Side-chain variants of a nanobody designed against a DUF1659 domain-containing protein

Target, a DUF1659 domain-containing protein from Lactobacillales: MDEAKKLHAETSERKVKYDVALDDGKTKTYTLSKINVNLSYEDMDFLVRKIAKLQDVGEVTAIYEVQMNMIH

Starting binder, a 119-residue nanobody (VHH): QLQLVESGGGLVQPGGSLRLSCEASGFTSDKYFMYWYRQAPGKQRELVAFIYSGGTIEYADSVKGRFTISRDNAKNTVYLQMNSLRPEDTAIYYCAKILVGREDSEEYWGKGTPVTVSS

Predicted complex (target, then binder):
């Protein structure tokens, strides 16, 4: 019999969301989903800004990481 | 059906070379990033090299000067030429593609190809 059952978390879904400033002062939120690689915050910032350039959108003003972790 | 298939991995001695290939099929968008990442046993996945549809290329510091990413758009294939291989390059190498959409972008990845660098 084990001394205690030890639980751990495994990331089951990861997304990055980012806000882009619009010309009228409002913000629009974009999503990069199903990220499989463990990115540093610096790599996330890099990828998001490059994606925003390909999307031909304005300035990225905020970046968010969203995770779902399965506990088992 | 969207699919990425890596190939070219194997066993090589330190100082050796390998060329990895990633063939993409079923993708219809012309706005994308493709990249290689790797995962060694017990370690986190790390970015190795990327190329995007506009042609910009970037490398992780640990592989600069040794690895070269390239692509053949006619074959929908991205390559990773790996030279001067070291034991710490031992990992499963994955190809990934980010399809850039108007508001939502999505990553796809293959099953990986194993690379072992050992005496």
């Amino acid at each position: 019999m084990d001394e205690a059952k030890k639980l751990h978390a495994e990331t089951s879904e990861r997304k990055v969301k980012y806000d882009v400033a619009l010309d009228d002062g409002k913000t629009k939120t974009y999503t990069l989903s199903k990220i499989n690689v463990n990115l540093s915050y610096e790599d996330m910032d890099f990828l998001v800004r490059k994606i925003a350039k390909l999307q031909d959108v304005g300035e990225v003003t905020a970046i968010y990481e969203v995770q779902m972790n399965m506990i088992h | 059906q969207l699919q990425l298939v890596e190939s070219g991995g194997g066993l090589v001695q330190p100082g050796g070379s390998l060329r990895l290939s990633c063939e993409a099929s079923g993708f219809t968008s012309d706005k994308y990033f493709m990249y290689w990442y790797r995962q060694a046993p017990g370690k986190q996945r790390e970015l190795v090299a990327f190329i995007y549809s506009g042609g910009t290329i970037e490398y992780a510091d640990s592989v600069k000067g040794r690895f070269t990413i390239s692509r053949d758009n006619a074959k929908n294939t991205v390559y990773l030429q790996m030279n001067s291989l070291r034991p710490e390059d031992t990992a499963i190498y994955y190809c990934a593609k980010i399809l850039v959409g108007r508001e939502d972008s999505e990553e796809y990845w293959g099953k990986g190809t194993p690379v072992t660098v050992s005496s």

The site combined a helical face of the target, bearing F46, K50, I51, L54 and Q55, with a strand running from K28 to S33 and the loop that follows it. In the starting design, side chains from the binder's complementarity-determining regions (CDRs) covered the helix, the CDR3 backbone paired with the strand at target T31 and S33, and framework residues met the loop. Residues are numbered sequentially along each chain, not by an antibody scheme. Every structure and binding outcome described here was predicted by computation rather than measured.

Step 1 made the swap I98T in CDR3 of the starting design, and predicted binding was reduced. Binder I98 had rested against target L32 and I51, bridging the strand and the helix. The variant could not be placed on the target with confidence, so its contacts are unknown, but a smaller, more polar threonine would plausibly fill this hydrophobic spot less well. The starting design remained the running best.

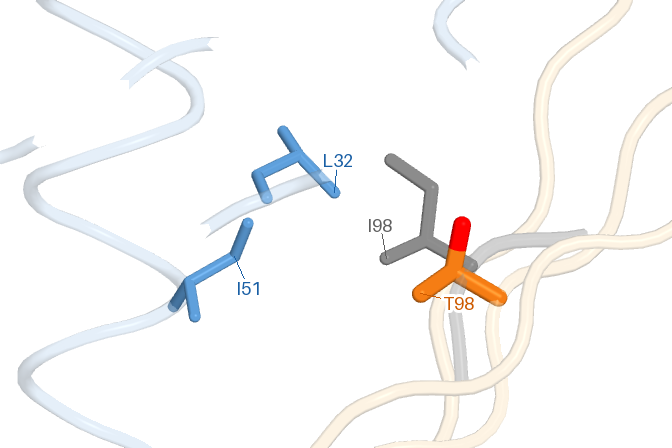
The I98T variant overlaid on the earlier design's pose, with the old side chain in gray, the new one in orange, and target L32 and I51 in blue. These views use one predicted model apiece and draw its polar contacts as dashes; only those that persist from model to model count as bonds in the text.

Step 2 introduced Y52D in CDR2, which was computed to be strongly favorable. Tyrosine and aspartate both lay against target L54, so the contacts do not explain the gain. Removing a bulky ring may have eased the fit, or a negative charge may have suited a helix that carries target K50, although the aspartate formed no salt bridge. This variant became the running best.

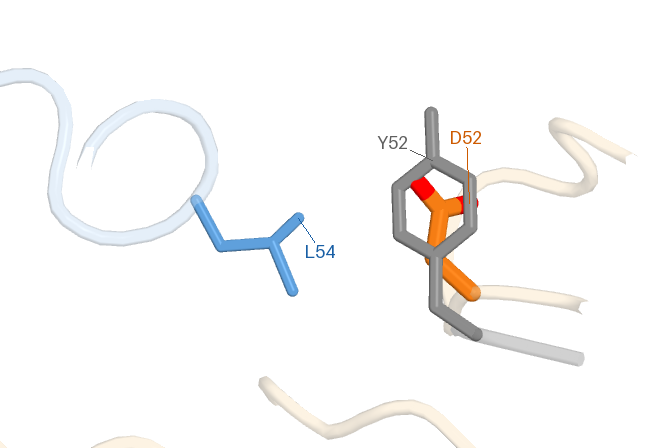
Y52D in the binder, beside target L54.

In step 3, T56I/I98E greatly reduced predicted binding. Binder position 56, in CDR2, only grazed target K50 with either residue. E98 kept the contact with target I51 but gave up L32. Elsewhere in CDR3, E103 no longer packed against target K28 and Y30, and E107 lost its backbone hydrogen bond to target S33. The swaps were not separated here, but a charge in a hydrophobic spot is the likelier cause, in line with the result for I98T. Neither swap was kept.

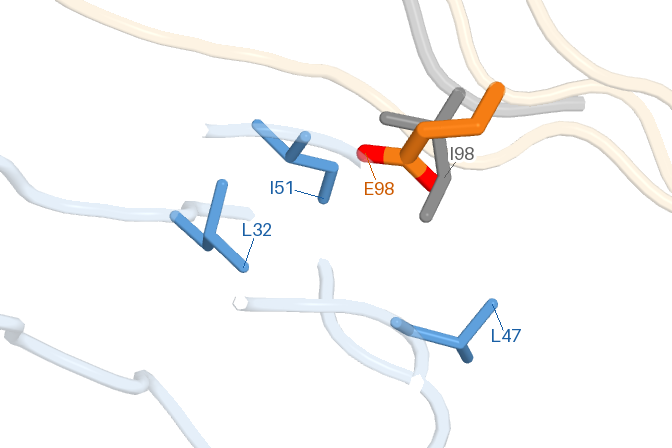
I98E with target L32, L47 and I51.

Step 4 placed D104W in CDR3 and left predicted binding essentially unchanged. The aspartate had touched target T31, and the tryptophan reached both T31 and S33. Laying a large ring over these small polar residues apparently added little, and the running best stayed as it was.

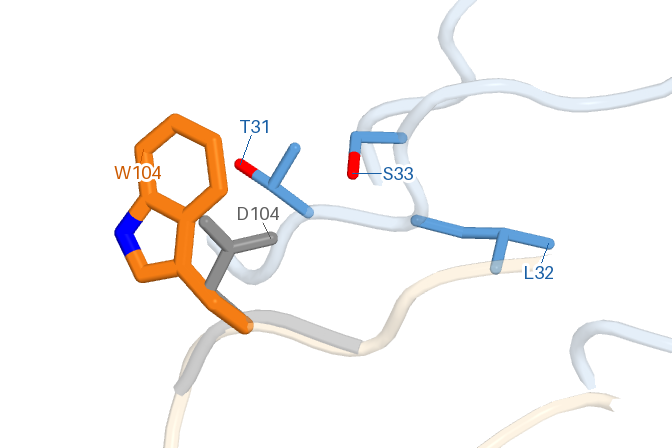
D104W alongside target T31, L32 and S33.

Step 5 combined T56I/D104F, a pair computed to be about neutral. Binder I56 again only brushed target K50, while F104 sat against target T31 as the aspartate had. The pair was not adopted, but the tolerance of T56I here supports the inference that I98E caused the loss in step 3.

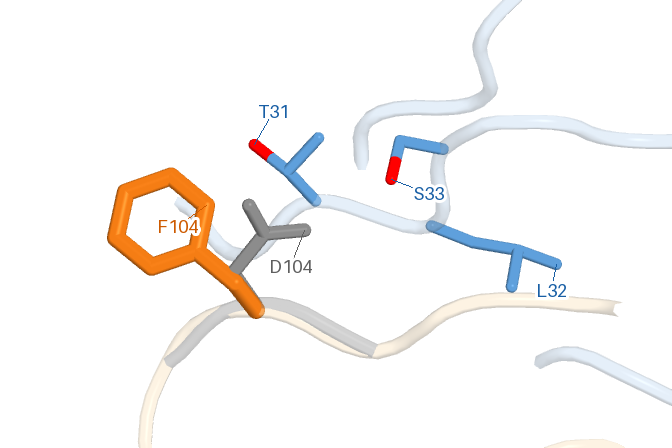
D104F alongside target T31, L32 and S33.

Step 4's position was left aside in step 6, where the CDR1 swap Y32L was computed to be unfavorable. Both side chains made only marginal contact with target L54, and the variant gained a hydrogen bond from binder Q44 to the backbone of target N38. These contacts do not account for the decline. The tyrosine was retained.

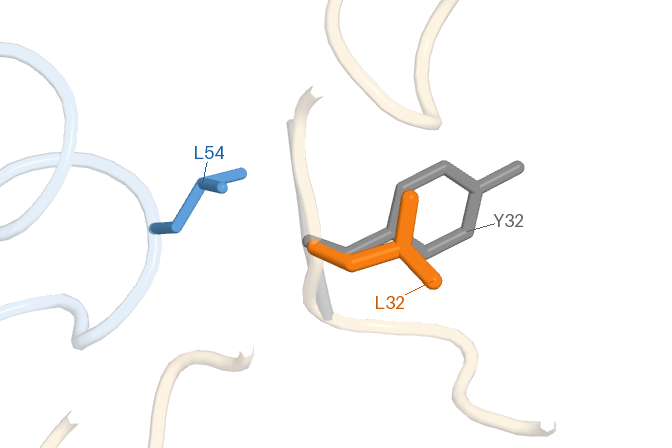
Binder Y32L near target L54.

With Y32E/R102K in step 7, predicted binding was about the same as for the running best. Binder position 32 remained at the fringe of target L54, and position 102, in CDR3, at the fringe of target Y30 and Q55. The hydrogen bond from binder K31 to the backbone of target L54 disappeared at no evident net cost. Unless the swaps offset each other, position 32 did not require an aromatic ring, so loss of the ring alone is a poor explanation for step 6. The pair was set aside.

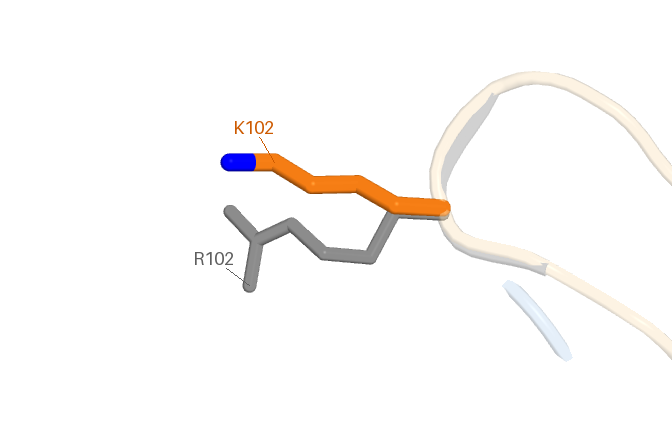
R102K in the binder, with no target residue near enough to be drawn.

Step 8, D52E, left predicted binding unchanged. The longer glutamate made less contact with target L54, while binder F50 gained a contact with target L47. The similar performance of the acids suggests that the benefit in step 2 came from negative charge or from removing the tyrosine, more than from a precise fit of aspartate. D52 stayed in the running best.

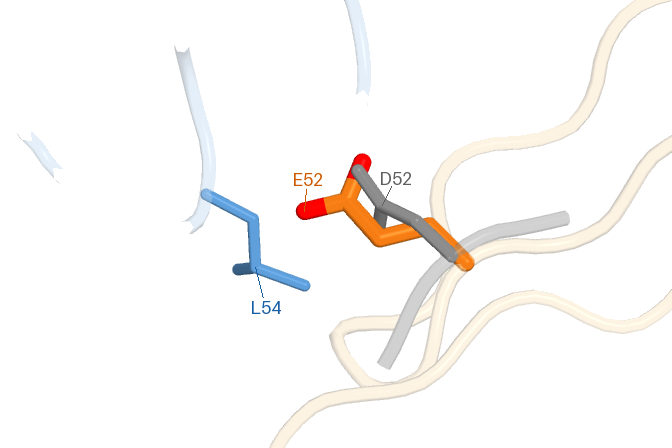
D52E beside target L54.

Step 9 paired the CDR3 swaps D104I/E107L, and predicted binding improved. Binder I104 only skimmed target T31 and S33, whereas the aspartate had packed against T31. L107 kept the backbone hydrogen bond to target S33 and the contact with I35, but lacked the glutamate's hydrogen bond to the backbone of target N36. The surrounding interface also shifted: binder I98 reached target L47, binder S105 met target I51, and binder Y108 formed a hydrogen bond to target K34, while binder W109 lost contact with target K34 and I35.

Leucine is a natural partner for the hydrophobic target I35, and earlier swaps at binder position 104 had made little difference. Still, neither swap was tested alone, so the gain belongs to the pair. Both joined Y52D in the running best.

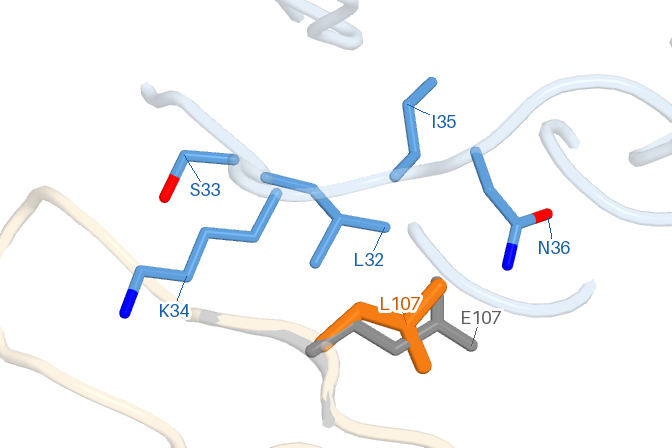
E107L with target L32, S33, K34, I35 and N36.

In step 10, the CDR3 swap E103Y was computed to be neutral. Tyrosine preserved the packing against target K28 and Y30 and the backbone hydrogen bond to T31, but could not form the glutamate's salt bridge with K28. That charge pair apparently contributed little, or the ring made up for it. The swap was not carried forward.

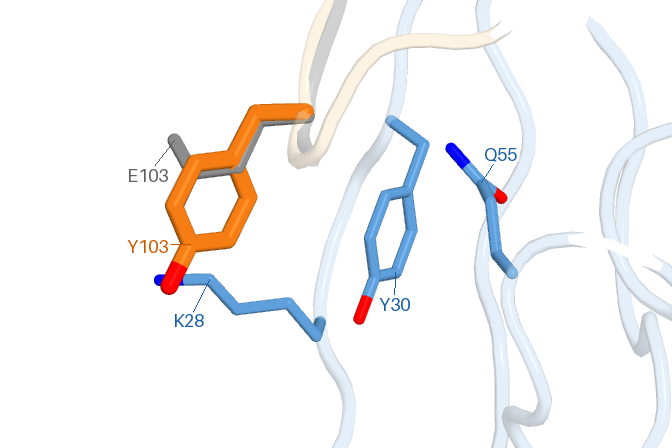
E103Y with target K28, Y30 and Q55.

Step 11 put E58W into CDR2, with no appreciable change in predicted binding. A salt bridge to target K50 was exchanged for packing against target F46. Binder K31 and Y37 gained contacts with target L54 and L39, respectively, while binder V100 lost target L54 and binder S105 lost target I51. The gains and losses may have roughly cancelled, and E58 was retained.

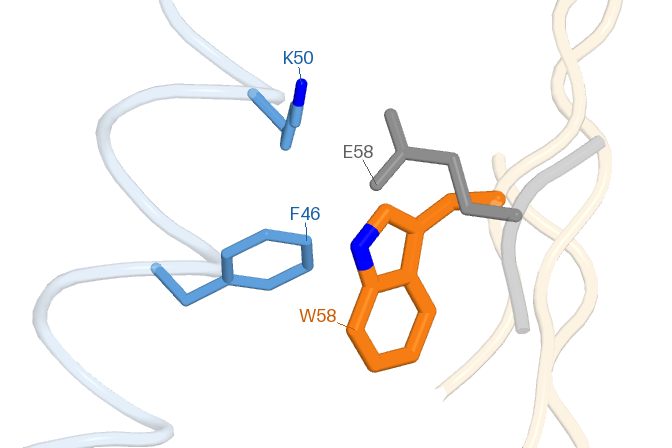
E58W with target F46 and K50.

After E103S in step 12, predicted binding was unchanged. The short serine lost both the salt bridge to target K28 and the packing against K28 and Y30, leaving only the backbone hydrogen bond to target T31. This suggests that the main chain mattered more than the side chain at this position. The running best kept its glutamate.

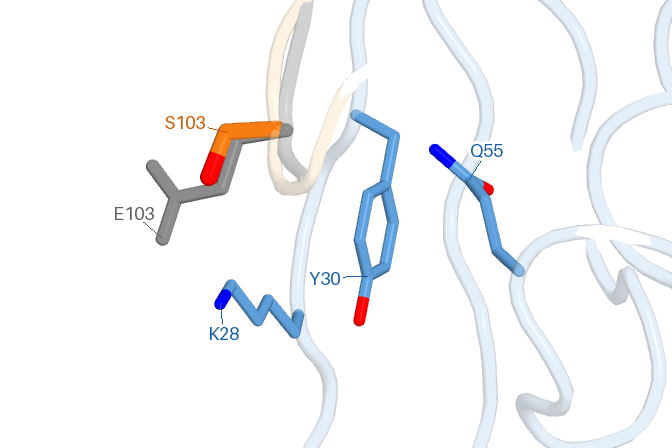
E103S with target K28, Y30 and Q55.

Step 13, Y108W in CDR3, was computed to be neither favorable nor unfavorable. Tryptophan lay against target K34 as tyrosine had, but without the hydrogen bond. Such bonds to a flexible lysine compete with water and are often worth little, which may explain why either ring served. The swap was not kept.

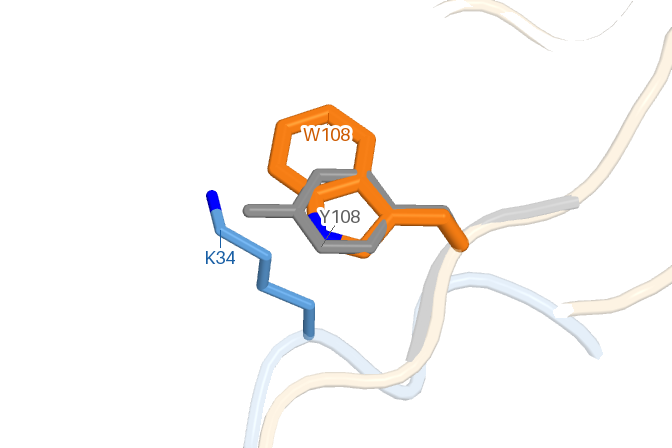
Y108W beside target K34.

Step 14 introduced E103T, and predicted binding held level. Threonine kept the contact with target Y30 and the backbone hydrogen bond to T31, but no longer engaged K28. Backbone pairing was the feature shared by glutamate, tyrosine, serine and threonine at binder position 103, which fits their similar outcomes. The running best was unaltered.

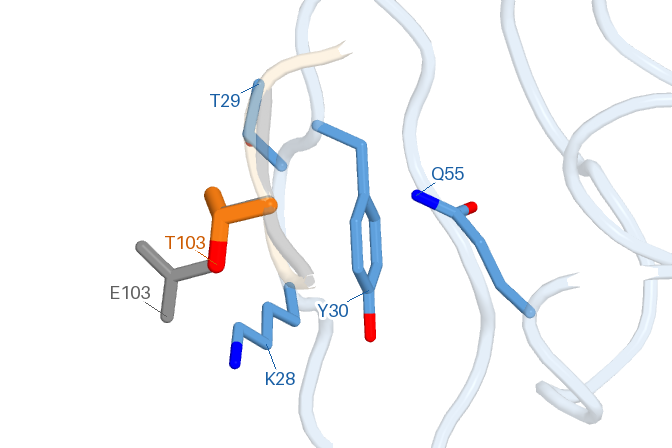
E103T with target K28, T29, Y30 and Q55.

The swap in step 15, R102I, made no clear difference to predicted binding and was not adopted. Like arginine, isoleucine had only glancing contact with target Y30 and Q55. A side chain so peripheral could apparently lose its charge with little consequence.

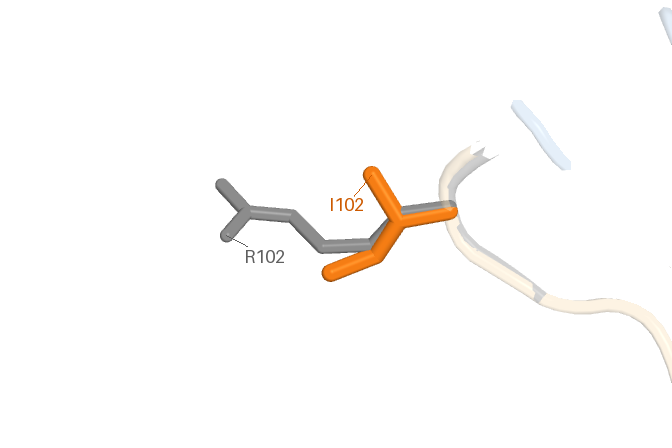
R102I in the binder, with no target residue close enough to appear.

Step 16 made the CDR1 swap F33I, which was computed to be favorable. In the running best, binder F33 packed against target K50 and I51. Isoleucine kept those contacts and also reached target L54, which the phenylalanine had touched in the starting design. A compact, branched side chain may nest among these helix residues better than a flat ring. F33I was carried into the new running best.

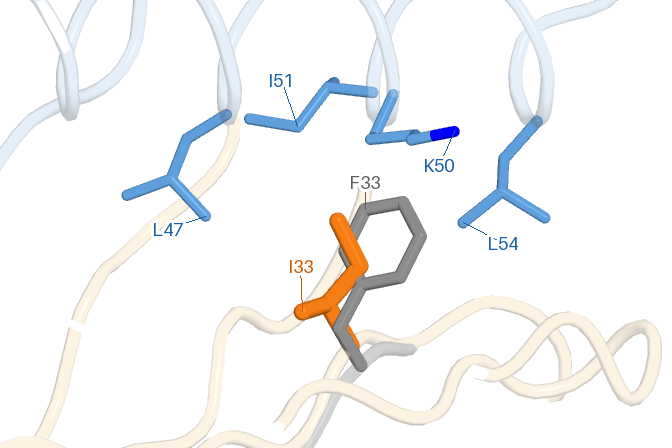
Binder F33I with target L47, K50, I51 and L54.

Step 17 made the CDR3 swap S105L, and predicted binding was sharply reduced. Binder S105 had paired through its backbone with target T31 and S33 while touching I51. Leucine packed against target Y18, L32 and I51, but the hydrogen bonds from this position to the strand were gone. Binder I98 also lost target L32 and L47, and binder G101 lost its backbone hydrogen bond to target Q55. New contacts from binder Q44 to target L39 and S40 did not compensate. The larger side chain probably wedged CDR3 out of its position along the strand, and the serine was retained.

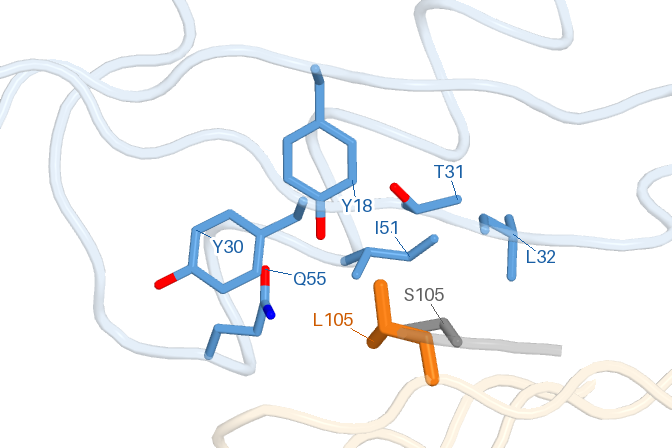
S105L with target Y18, Y30, T31, L32, I51 and Q55.

In step 18, E58Q left predicted binding much as it was. Glutamine maintained the packing against target F46 and replaced the salt bridge to K50 with a hydrogen bond. Together with E58W, this suggests that binder position 58 did not need a negative charge. The swap was not carried forward.

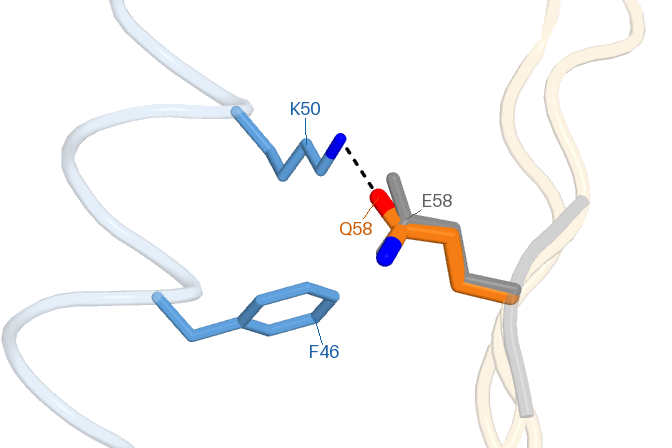
E58Q with target F46 and K50.

The best design overall carried F33I/Y52D/D104I/E107L. Its interface was modelled with confidence, and its predicted binding was greatly improved over that of the starting design.

Final binder: QLQLVESGGGLVQPGGSLRLSCEASGFTSDKYIMYWYRQAPGKQRELVAFIDSGGTIEYADSVKGRFTISRDNAKNTVYLQMNSLRPEDTAIYYCAKILVGREISELYWGKGTPVTVSS

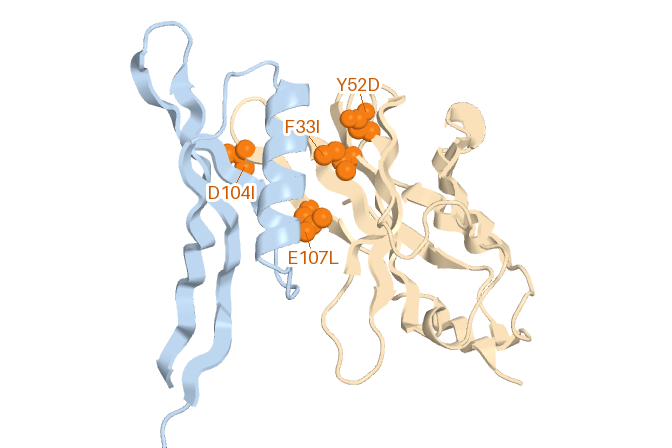
The whole final complex, with the target in pale blue, the binder in pale orange, and the side chains that differ from the start as orange spheres.

Taken together, the predictions favor a binder that covers the hydrophobic face of the target helix while pairing its CDR3 backbone with target T31 and S33. Aliphatic side chains suited the core of this interface: binder I33 against target K50, I51 and L54, and binder I98 against target L32, L47 and I51. Binder V100 and F50 also covered the helix but were not varied. Along the strand, the predictions favor a small residue such as serine at binder position 105, together with the I104/L107 pair, whose leucine met target I35. At binder position 52, they favor an acidic residue over tyrosine.

Binder positions 56, 58, 102, 103 and 108 tolerated the alternatives tried, and the salt bridges to target K28 and K50 each appeared dispensable. The predictions argue against a polar or charged residue at binder position 98, against leucine at position 32, and against bulk at position 105, where added hydrophobic contact came at the expense of backbone pairing with the target strand.